# Side-chain swaps in a minibinder against methylglyoxal synthase

The target is methylglyoxal synthase from Parafilimonas.

Target sequence: MNKIKHIAIIASPDNKTDLIEWSYFNKDALAKHEILASGNTANILEGTLNKKVNVSESGKPGEYSALRNLIEENKIDALIMFNDAEEIMHNRSLYGILETAIKNNIIIATNRTTADFVINSKLIDNEYKVSTDEKKIANKNTFTVAKTYPLAKAS

Starting binder sequence: MSEEVERFIEQIHREVRDKGWEPEDALLLAFFKLMDASPGISEEELDALFDEMYAAVGLDPSDTEAFEALKRRVRDGLRLFKEMRRRRRRR

Modelled complex:
Amino acid sequence: MNKIKHIAIIASPDNKTDLIEWSYFNKDALAKHEILASGNTANILEGTLNKKVNVSESGKPGEYSALRNLIEENKIDALIMFNDAEEIMHNRSLYGILETAIKNNIIIATNRTTADFVINSKLIDNEYKVSTDEKKIANKNTFTVAKTYPLAKAS
Amino acid sequence: MSEEVERFIEQIHREVRDKGWEPEDALLLAFFKLMDASPGISEEELDALFDEMYAAVGLDPSDTEAFEALKRRVRDGLRLFKEMRRRRRRR
């Protein structure tokens, strides 16, 4: 059975055309998952996906505290950002979201090409975590922290 | 102007008026929907429709940079649609 992922999407106004094209051409893949967005990004996605998306609590424009909390609570599986690097560097809220996503080791795409790879990957449709059994997931961040690369083992 | 084009223009106006979309965004989405509905549309047909609809929704073609940028995105979308359809036929 495919695993439903919670995917947060952020886009700046300067990247709205990429957001429109990406989301429309991937709408069937995106429809399999729960989408979270806010502001104009949510407005665009509801049009391209032809469905309601989950809207983060309204806050001040450019404020992402609700999304940041969801990432810290392991409620977001992937963060897709259509933002320029300079914008991220000079916006403490955007940088903070990215930093939190990195710290929590979730899927991150910061450009259009990576977003295409993420949404079309077999891994997005399946449980990715090594500890997919309920007891192992509940018991241990050890599997999360001690995840090894398959190639690290001597065959 | 055909009745089909008038219907797309009405849809664009509805999205701008009711959902607060910018006209260029609504036009782009309308073209992606058109490509879905008309999988055999040629580049020449697409270009002609774009020129007609761009002006019809109140956008200014004399703003050459904006006009050509959006037209390029519509053409890029057509290539993407053709590639997606080719992959489906390989099954």
């Amino acid at each position: 059975m495919n695993k439903i992922k919670h995917i947060a999407i952020i886009a700046s106004p300067d990247n709205k055309t990429d957001l429109i094209e990406w989301s429309y051409f991937n709408k069937d893949a995106l429809a399999k998952h729960e989408i979270l967005a806010s502001g104009n990004t949510a407005n665009i996605l509801e049009g391209t996906l032809n469905k309601k998306v989950n809207v983060s609590e309204s806050g001040k424009p450019g404020e992402y505290s609700a999304l940041r909390n969801l990432i810290e609570e392991n409620k977001i599986d992937a963060l897709i950002m259509f933002n320029d690097a300079e914008e991220i560097m000079h916006n403490r809220s955007l940088y903070g979201i990215l930093e939190t996503a990195i710290k929590n080791n979730i899927i991150i795409a910061t450009n259009r090409t990576t977003a295409d790879f993420v949404i079309n990957s077999k891994l997005i449709d399946n449980e990715y975590k090594v500890s997919t059994d309920e007891k192992k997931i509940a018991n241990k961040n050890t599997f999360t922290v001690a995840k090894t690369y398959p190639l690290a083992k001597a065959s | 102007m055909s009745e089909e084009v008038e219907r797309f223009i009405e849809q664009i106006h509805r999205e701008v008026r009711d959902k607060g979309w910018e006209p260029e965004d609504a036009l782009l989405l309308a073209f992606f929907k058109l490509m879905d509905a008309s999988p055999g549309i040629s580049e020449e047909e697409l270009d002609a429709l774009f020129d007609e609809m761009y002006a019809a929704v109140g956008l200014d073609p004399s703003d050459t940079e904006a006009f050509e940028a959006l037209k390029r995105r519509v053409r890029d979308g057509l290539r993407l649609f053709k590639e997606m359809r080719r992959r489906r036929r390989r099954r």

All structures and binding effects described here were computed rather than measured.

## Asp25Asn, Leu29Trp and Arg73Lys

Binder Asp25 formed a salt bridge with target Lys16, Leu29 lay against target Tyr24 and Thr48, and Arg73 paired with target Asp18 and Glu21. The modelled interface deteriorated sharply, so the starting design remained the parent sequence. Asn25 lost the salt bridge, and Trp29 traded target Tyr24 for Gly47. Lys73 kept both charge pairs, so the first two swaps offered the more visible explanations, though none was tested alone.

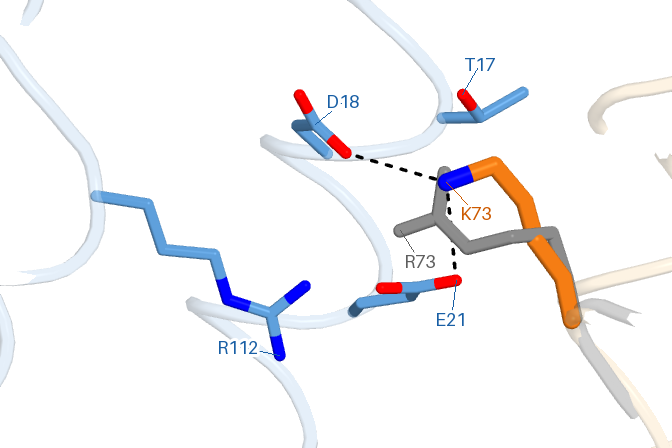
Arg73Lys near target Thr17, Asp18, Glu21 and Arg112, with the old side chain gray, the new one orange and target residues blue. These views use one predicted model apiece and draw its polar contacts as dashes; the text follows the consensus of the predictions, so the two can differ.

## Asp25Ser, Asp36Gly and Asp76Phe

Besides Asp25, this mutant replaced Asp36, which hydrogen-bonded to target Tyr24 and paired with Lys27, and Asp76, which grazed target Glu21. The combination was computed to be unfavorable and was dropped. Ser25 scarcely reached the target, Gly36 lost contact, and Phe76 added little. Removing two acids that faced lysines probably accounted for the cost.

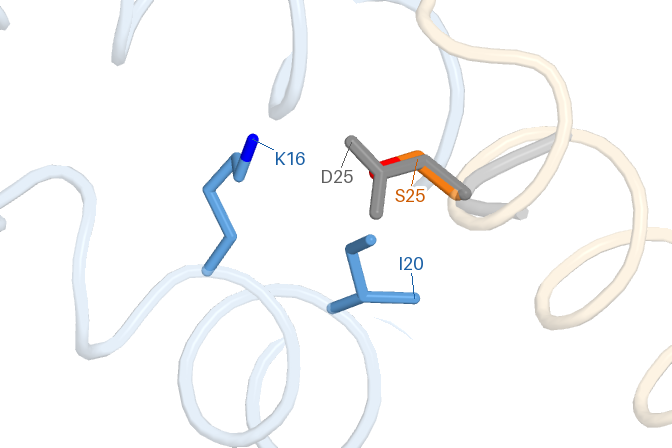
Asp25Ser beside target Lys16 and Ile20.

## Trp21Met, Asp25Glu and Leu80Glu

Trp21, in a binder loop, covered target Ile44 and Gly47. Asp25 rested on target Lys16 and Ile20, and Leu80 on target Phe25. The modelled interface was essentially unchanged, and the parent sequence stayed. Met21 retained target Ile44, and Glu80 still touched Phe25. Glu25 lost the salt bridge but kept both packing partners, suggesting that an acid near target Lys16 could suffice without a close pairing.

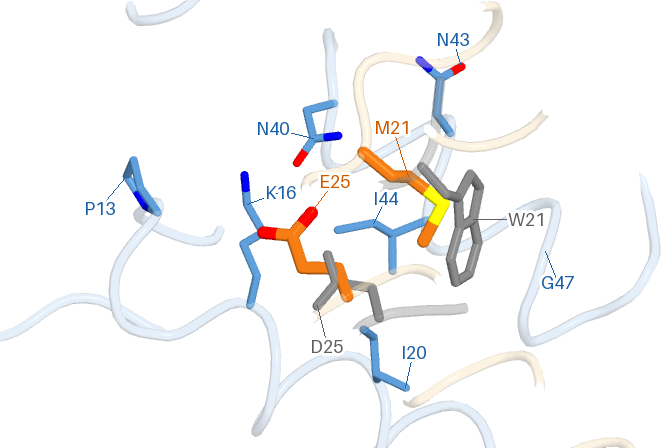
Asp25Glu and Trp21Met with target Lys16, Ile20, Ile44 and Gly47.

## Lys19Val and Phe32Ile

Lys19 made a backbone hydrogen bond with target Asn43, while Phe32, on the binder's second helix, spanned target Ile20, Glu21, Tyr24 and Phe25. Predicted binding weakened, and the mutant was discarded. Val19 made no lasting contact, and Ile32 fell short of target Phe25. Either loss could have contributed.

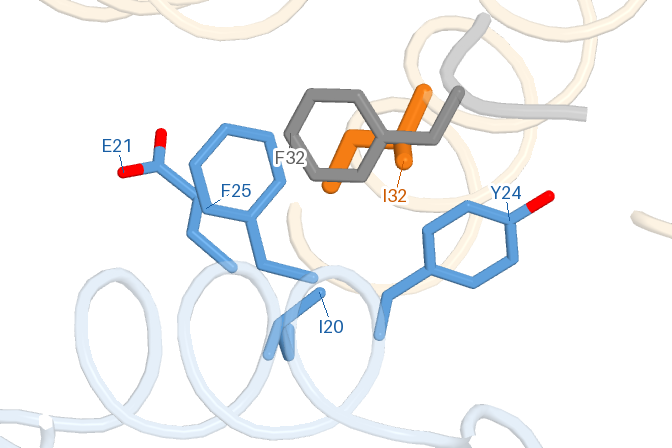
Phe32Ile among target Ile20, Glu21, Tyr24 and Phe25.

## Phe32His and Asp76Ala

These swaps replaced the broadly engaged Phe32 and the peripheral Asp76. Their computed effect was neutral, leaving the parent sequence in place. His32 touched only target Glu21 and Tyr24, and Ala76 had no stable partner. A flat aromatic ring may have suited this spot even with fewer neighbors.

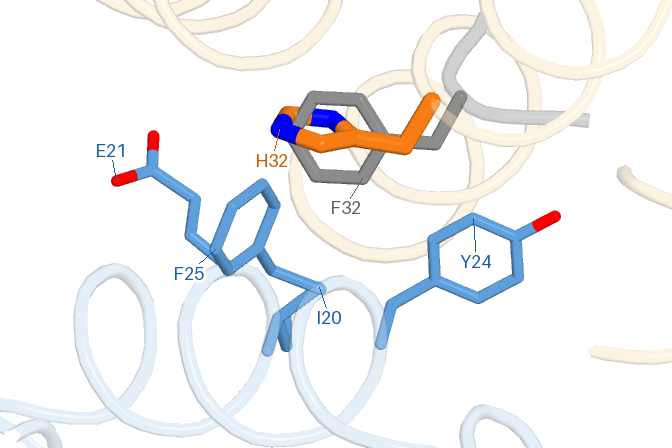
Phe32His facing target Ile20, Glu21, Tyr24 and Phe25.

## Lys19Arg and Phe81Ser

Lys19 bonded to target Asn43, and Phe81 leaned on target Tyr24 and Phe25. The modelled interface improved, making this mutant the parent sequence. Arg19 preserved the backbone hydrogen bond and also reached target Gly47, while Ser81 touched only Phe25. Arginine's longer reach may have helped, but its contribution could not be separated from serine's.

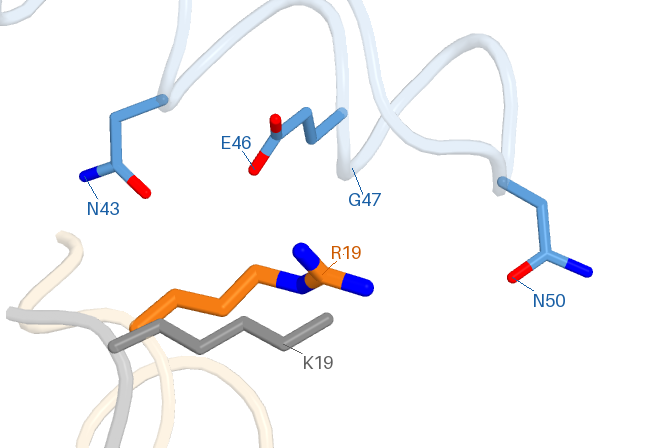
Lys19Arg near target Asn43, Glu46, Gly47 and Asn50.

## Arg19Tyr and Ser81Phe

In the new parent sequence, Arg19 contacted target Asn43 and Gly47, and Ser81 touched target Phe25. Changing both was computed to be highly unfavorable, so neither swap was kept. Tyr19 held the backbone bond but lost target Gly47, and the restored Phe81 did not regain Tyr24. The result was consistent with a preference for a flexible, positive side chain at binder position 19.

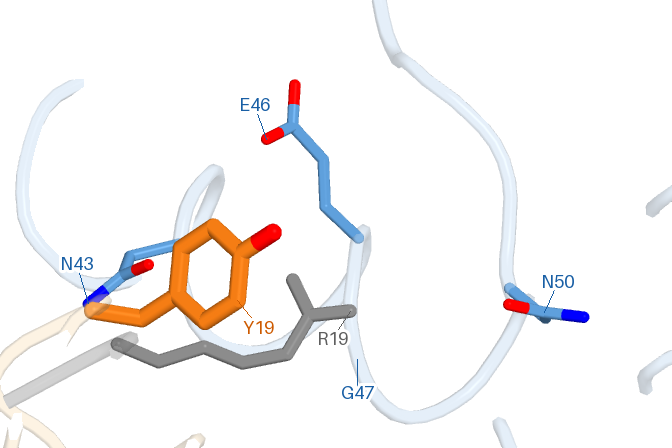
Arg19Tyr beside target Asn43, Glu46, Gly47 and Asn50.

## Lys33Trp and Arg73Tyr

Lys33 lay along target Tyr24, and Arg73 touched target Thr17 while bridging Asp18 and Glu21. The modelled interface deteriorated severely, and the parent sequence was retained. The mutant could not be placed reliably on the target, so its contacts were unknown. Lost charge pairing and added bulk were both plausible causes.

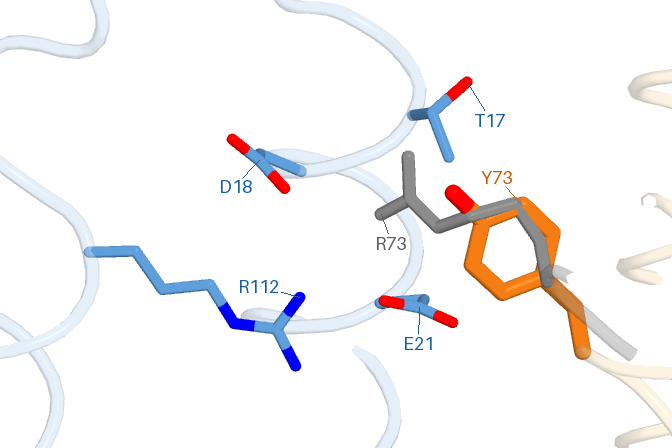
Arg73Tyr with target Thr17, Asp18, Glu21 and Arg112.

## Phe32Val and Gly77Leu

Phe32 covered the patch around target Tyr24, while Gly77 only brushed target Phe25. This pair proved strongly unfavorable in the calculation and was set aside. Val32 reached only target Tyr24, and Leu77 met Glu21 and Phe25. Leucine apparently could not replace the missing ring, and may have crowded the site.

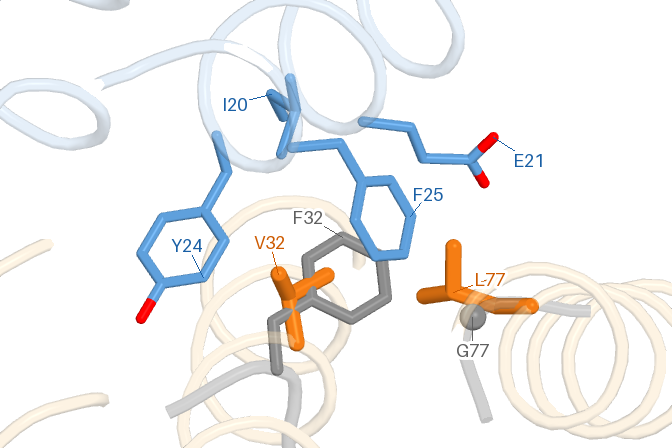
Phe32Val and Gly77Leu around target Ile20, Glu21, Tyr24 and Phe25.

## Glu15Leu and Phe31Met

Neither Glu15 nor Phe31 had a persistent target contact. The swaps were computed to be favorable, and both entered the parent sequence. The new side chains also stayed off the target, but binder Arg19 exchanged its contact with target Gly47 for a salt bridge with Glu46. Any benefit was presumably indirect, perhaps because removing the nearby Glu15 freed Arg19.

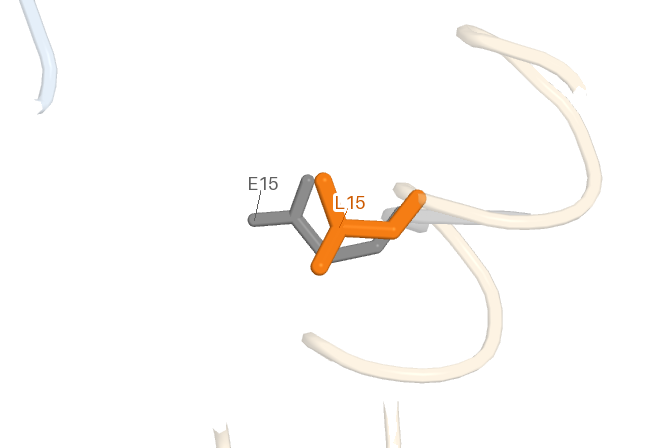
Glu15Leu, with no target residue close enough to be drawn.

## Asp25Ile and Gly77Val

Asp25 paired with target Lys16, and Gly77 skimmed target Glu21 and Phe25. A large deterioration of the modelled interface ruled this mutant out. Ile25 kept only target Ile20. Val77 pressed on target Glu21 and Phe25, while binder Leu80 and Ser81 each lost a contact. A missing acid and crowding at position 77 were again possible causes.

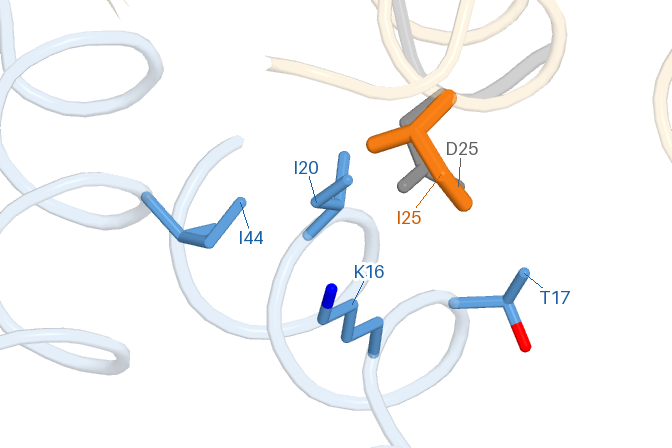
Asp25Ile near target Lys16, Thr17, Ile20 and Ile44.

## Trp21Phe and Arg73Val

Trp21 sat on target Ile44 and Gly47, and Arg73 engaged target Asp18 and Glu21. Predicted binding fell steeply, and the parent sequence stood. Phe21 preserved both contacts, whereas Val73 lost both salt bridges and hardly reached target Thr17. Binder Arg19 also lost its backbone bond to target Asn43. The arginine swap looked the likelier source of the decline.

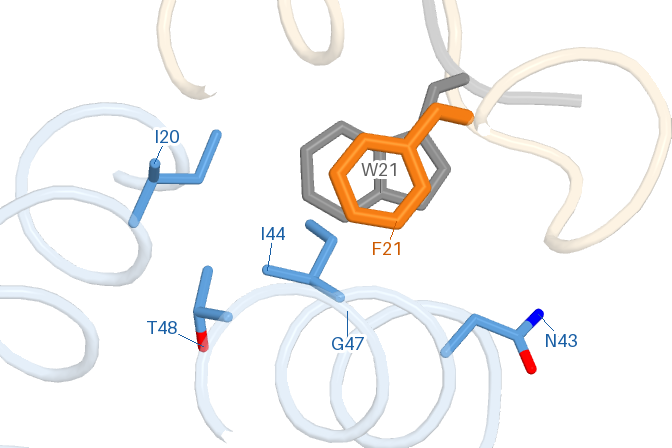
Trp21Phe with target Ile20, Asn43, Ile44, Gly47 and Thr48.

## Ala55Val, Leu80Val and Met84Gln

Ala55 made no regular target contact. On the fourth helix, Leu80 touched target Glu21 and Phe25, and Met84 shared that Phe25. The modelled interface improved, and all three swaps were carried forward. Val55 stayed off the target, Val80 kept Phe25, and Gln84 both packed against Phe25 and hydrogen-bonded to its backbone. Glutamine's amide offered a plausible reason for the gain, although it was not tested separately.

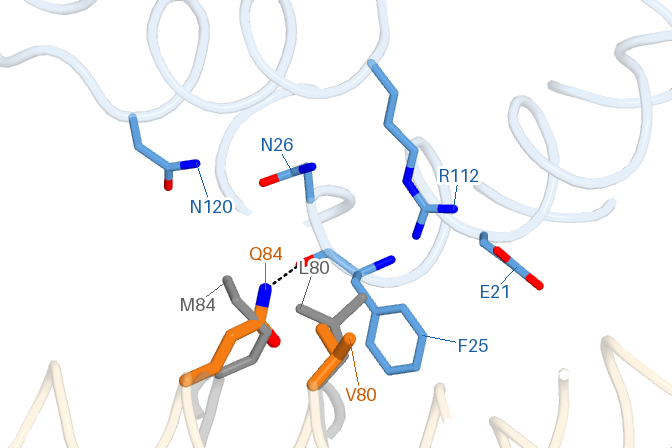
Leu80Val and Met84Gln near target Glu21, Phe25, Asn26, Arg112 and Asn120.

## Leu28Val, Phe32Thr and Ser81Gly

In this parent sequence, Leu28 grazed target Thr17, Ile20 and Glu21, Phe32 lay on target Glu21, Tyr24 and Phe25, and Ser81 brushed target Phe25. The swaps were computed to be unfavorable and were not adopted. Val28 packed more closely, but Thr32 lost target Glu21 and the binder shifted, breaking binder Asp36's bonds to target Tyr24 and Lys27. The smaller side chains may have unseated the helix.

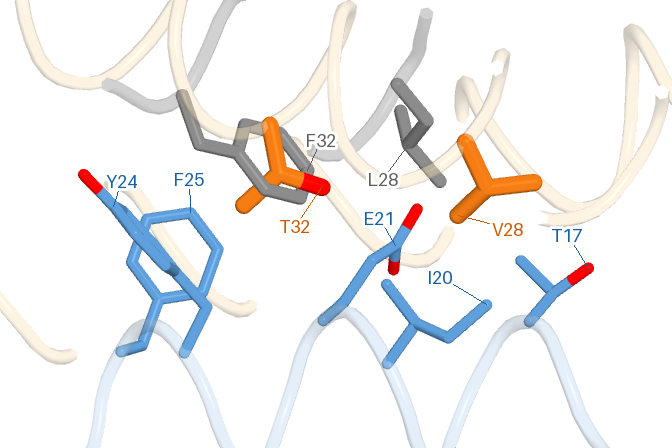
Phe32Thr and Leu28Val against target Thr17, Ile20, Glu21, Tyr24 and Phe25.

## Lys33Pro and Arg73Leu

Lys33 flanked target Tyr24, and Arg73 bridged target Asp18 and Glu21. The modelled interface deteriorated greatly, so the parent sequence was kept. Pro33 still touched target Tyr24, but Leu73 retained only Thr17, and binder Asp36 lost its pairing with target Lys27. Proline may have distorted the helix, compounding the loss of positive charge.

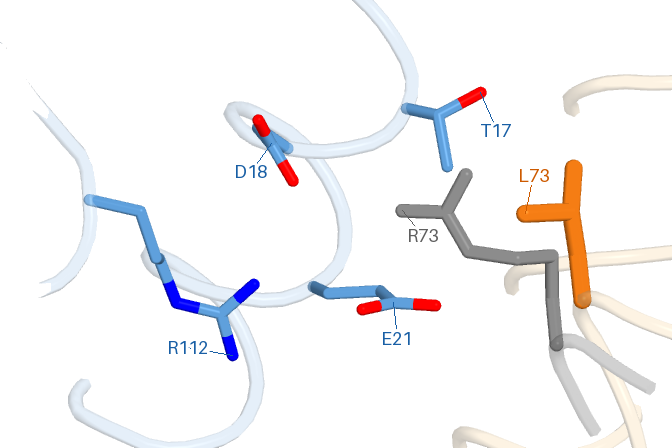
Arg73Leu beside target Thr17, Asp18, Glu21 and Arg112.

## Trp21Leu, Phe32Ile and Lys33Gly

Trp21 covered target Asn43, Ile44 and Gly47, while Phe32 and Lys33 shared target Tyr24. The computed effect was strongly unfavorable, and the mutant was rejected. Leu21 lost target Gly47 and Gly33 scarcely met Tyr24, though Ile32 kept its neighbors. The binder moved, separating its Asp36 from target Lys27. Reduced bulk and a more flexible helix may both have mattered.

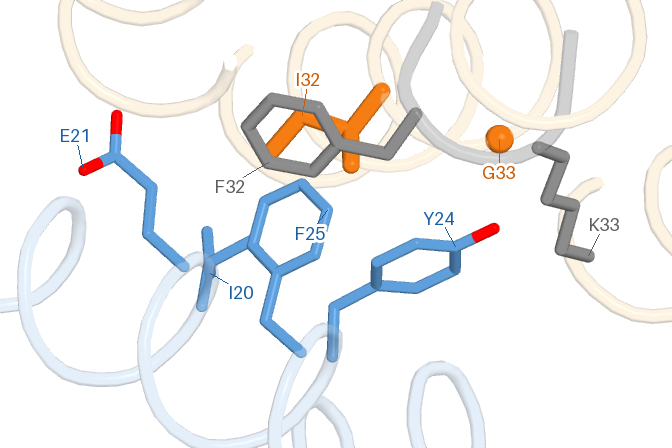
Phe32Ile and Lys33Gly near target Ile20, Glu21, Tyr24 and Phe25.

## The final design and the target's preferences

The best design combined Glu15Leu, Lys19Arg, Phe31Met, Ala55Val, Leu80Val, Phe81Ser and Met84Gln. Its interface was confidently modelled, and its predicted binding was far better than that of the starting design.

Final binder sequence: MSEEVERFIEQIHRLVRDRGWEPEDALLLAMFKLMDASPGISEEELDALFDEMYVAVGLDPSDTEAFEALKRRVRDGLRVSKEQRRRRRRR

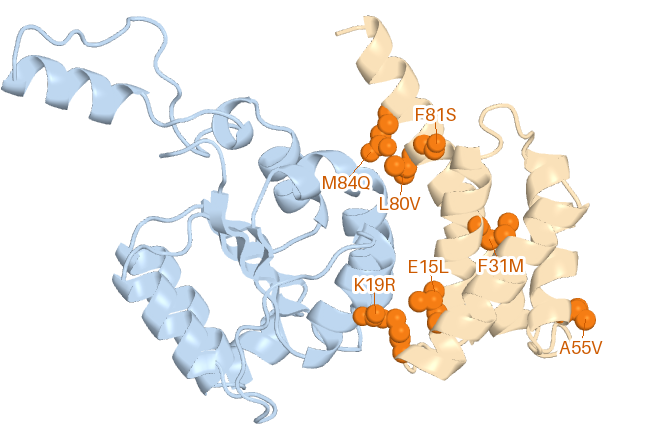
The final complex, with the target pale blue, the binder pale orange and side chains that differ from the start as orange spheres.

The predictions favored a packed center on target Tyr24 and Phe25, supplied by binder Leu29, an aromatic ring at 32, Lys33, Val80 and the hydrogen-bonding Gln84. Binder Trp21 covered a second patch at target Ile44 and Gly47, where methionine also appeared tolerable.

Around this center, they favored complementary charges: binder Arg19 by target Asn43 and Glu46, an acid at 25 by target Lys16, Asp36 by target Tyr24 and Lys27, and Arg73 by target Asp18 and Glu21. Binder Arg88 also paired with target Asp28 in the final model.

Although the swaps always came in groups, the predictions argued against uncharged residues at binder position 25, nonaromatic ones at 32, added bulk at 77, and the replacements tried for Lys33 and Arg73, even lysine at 73.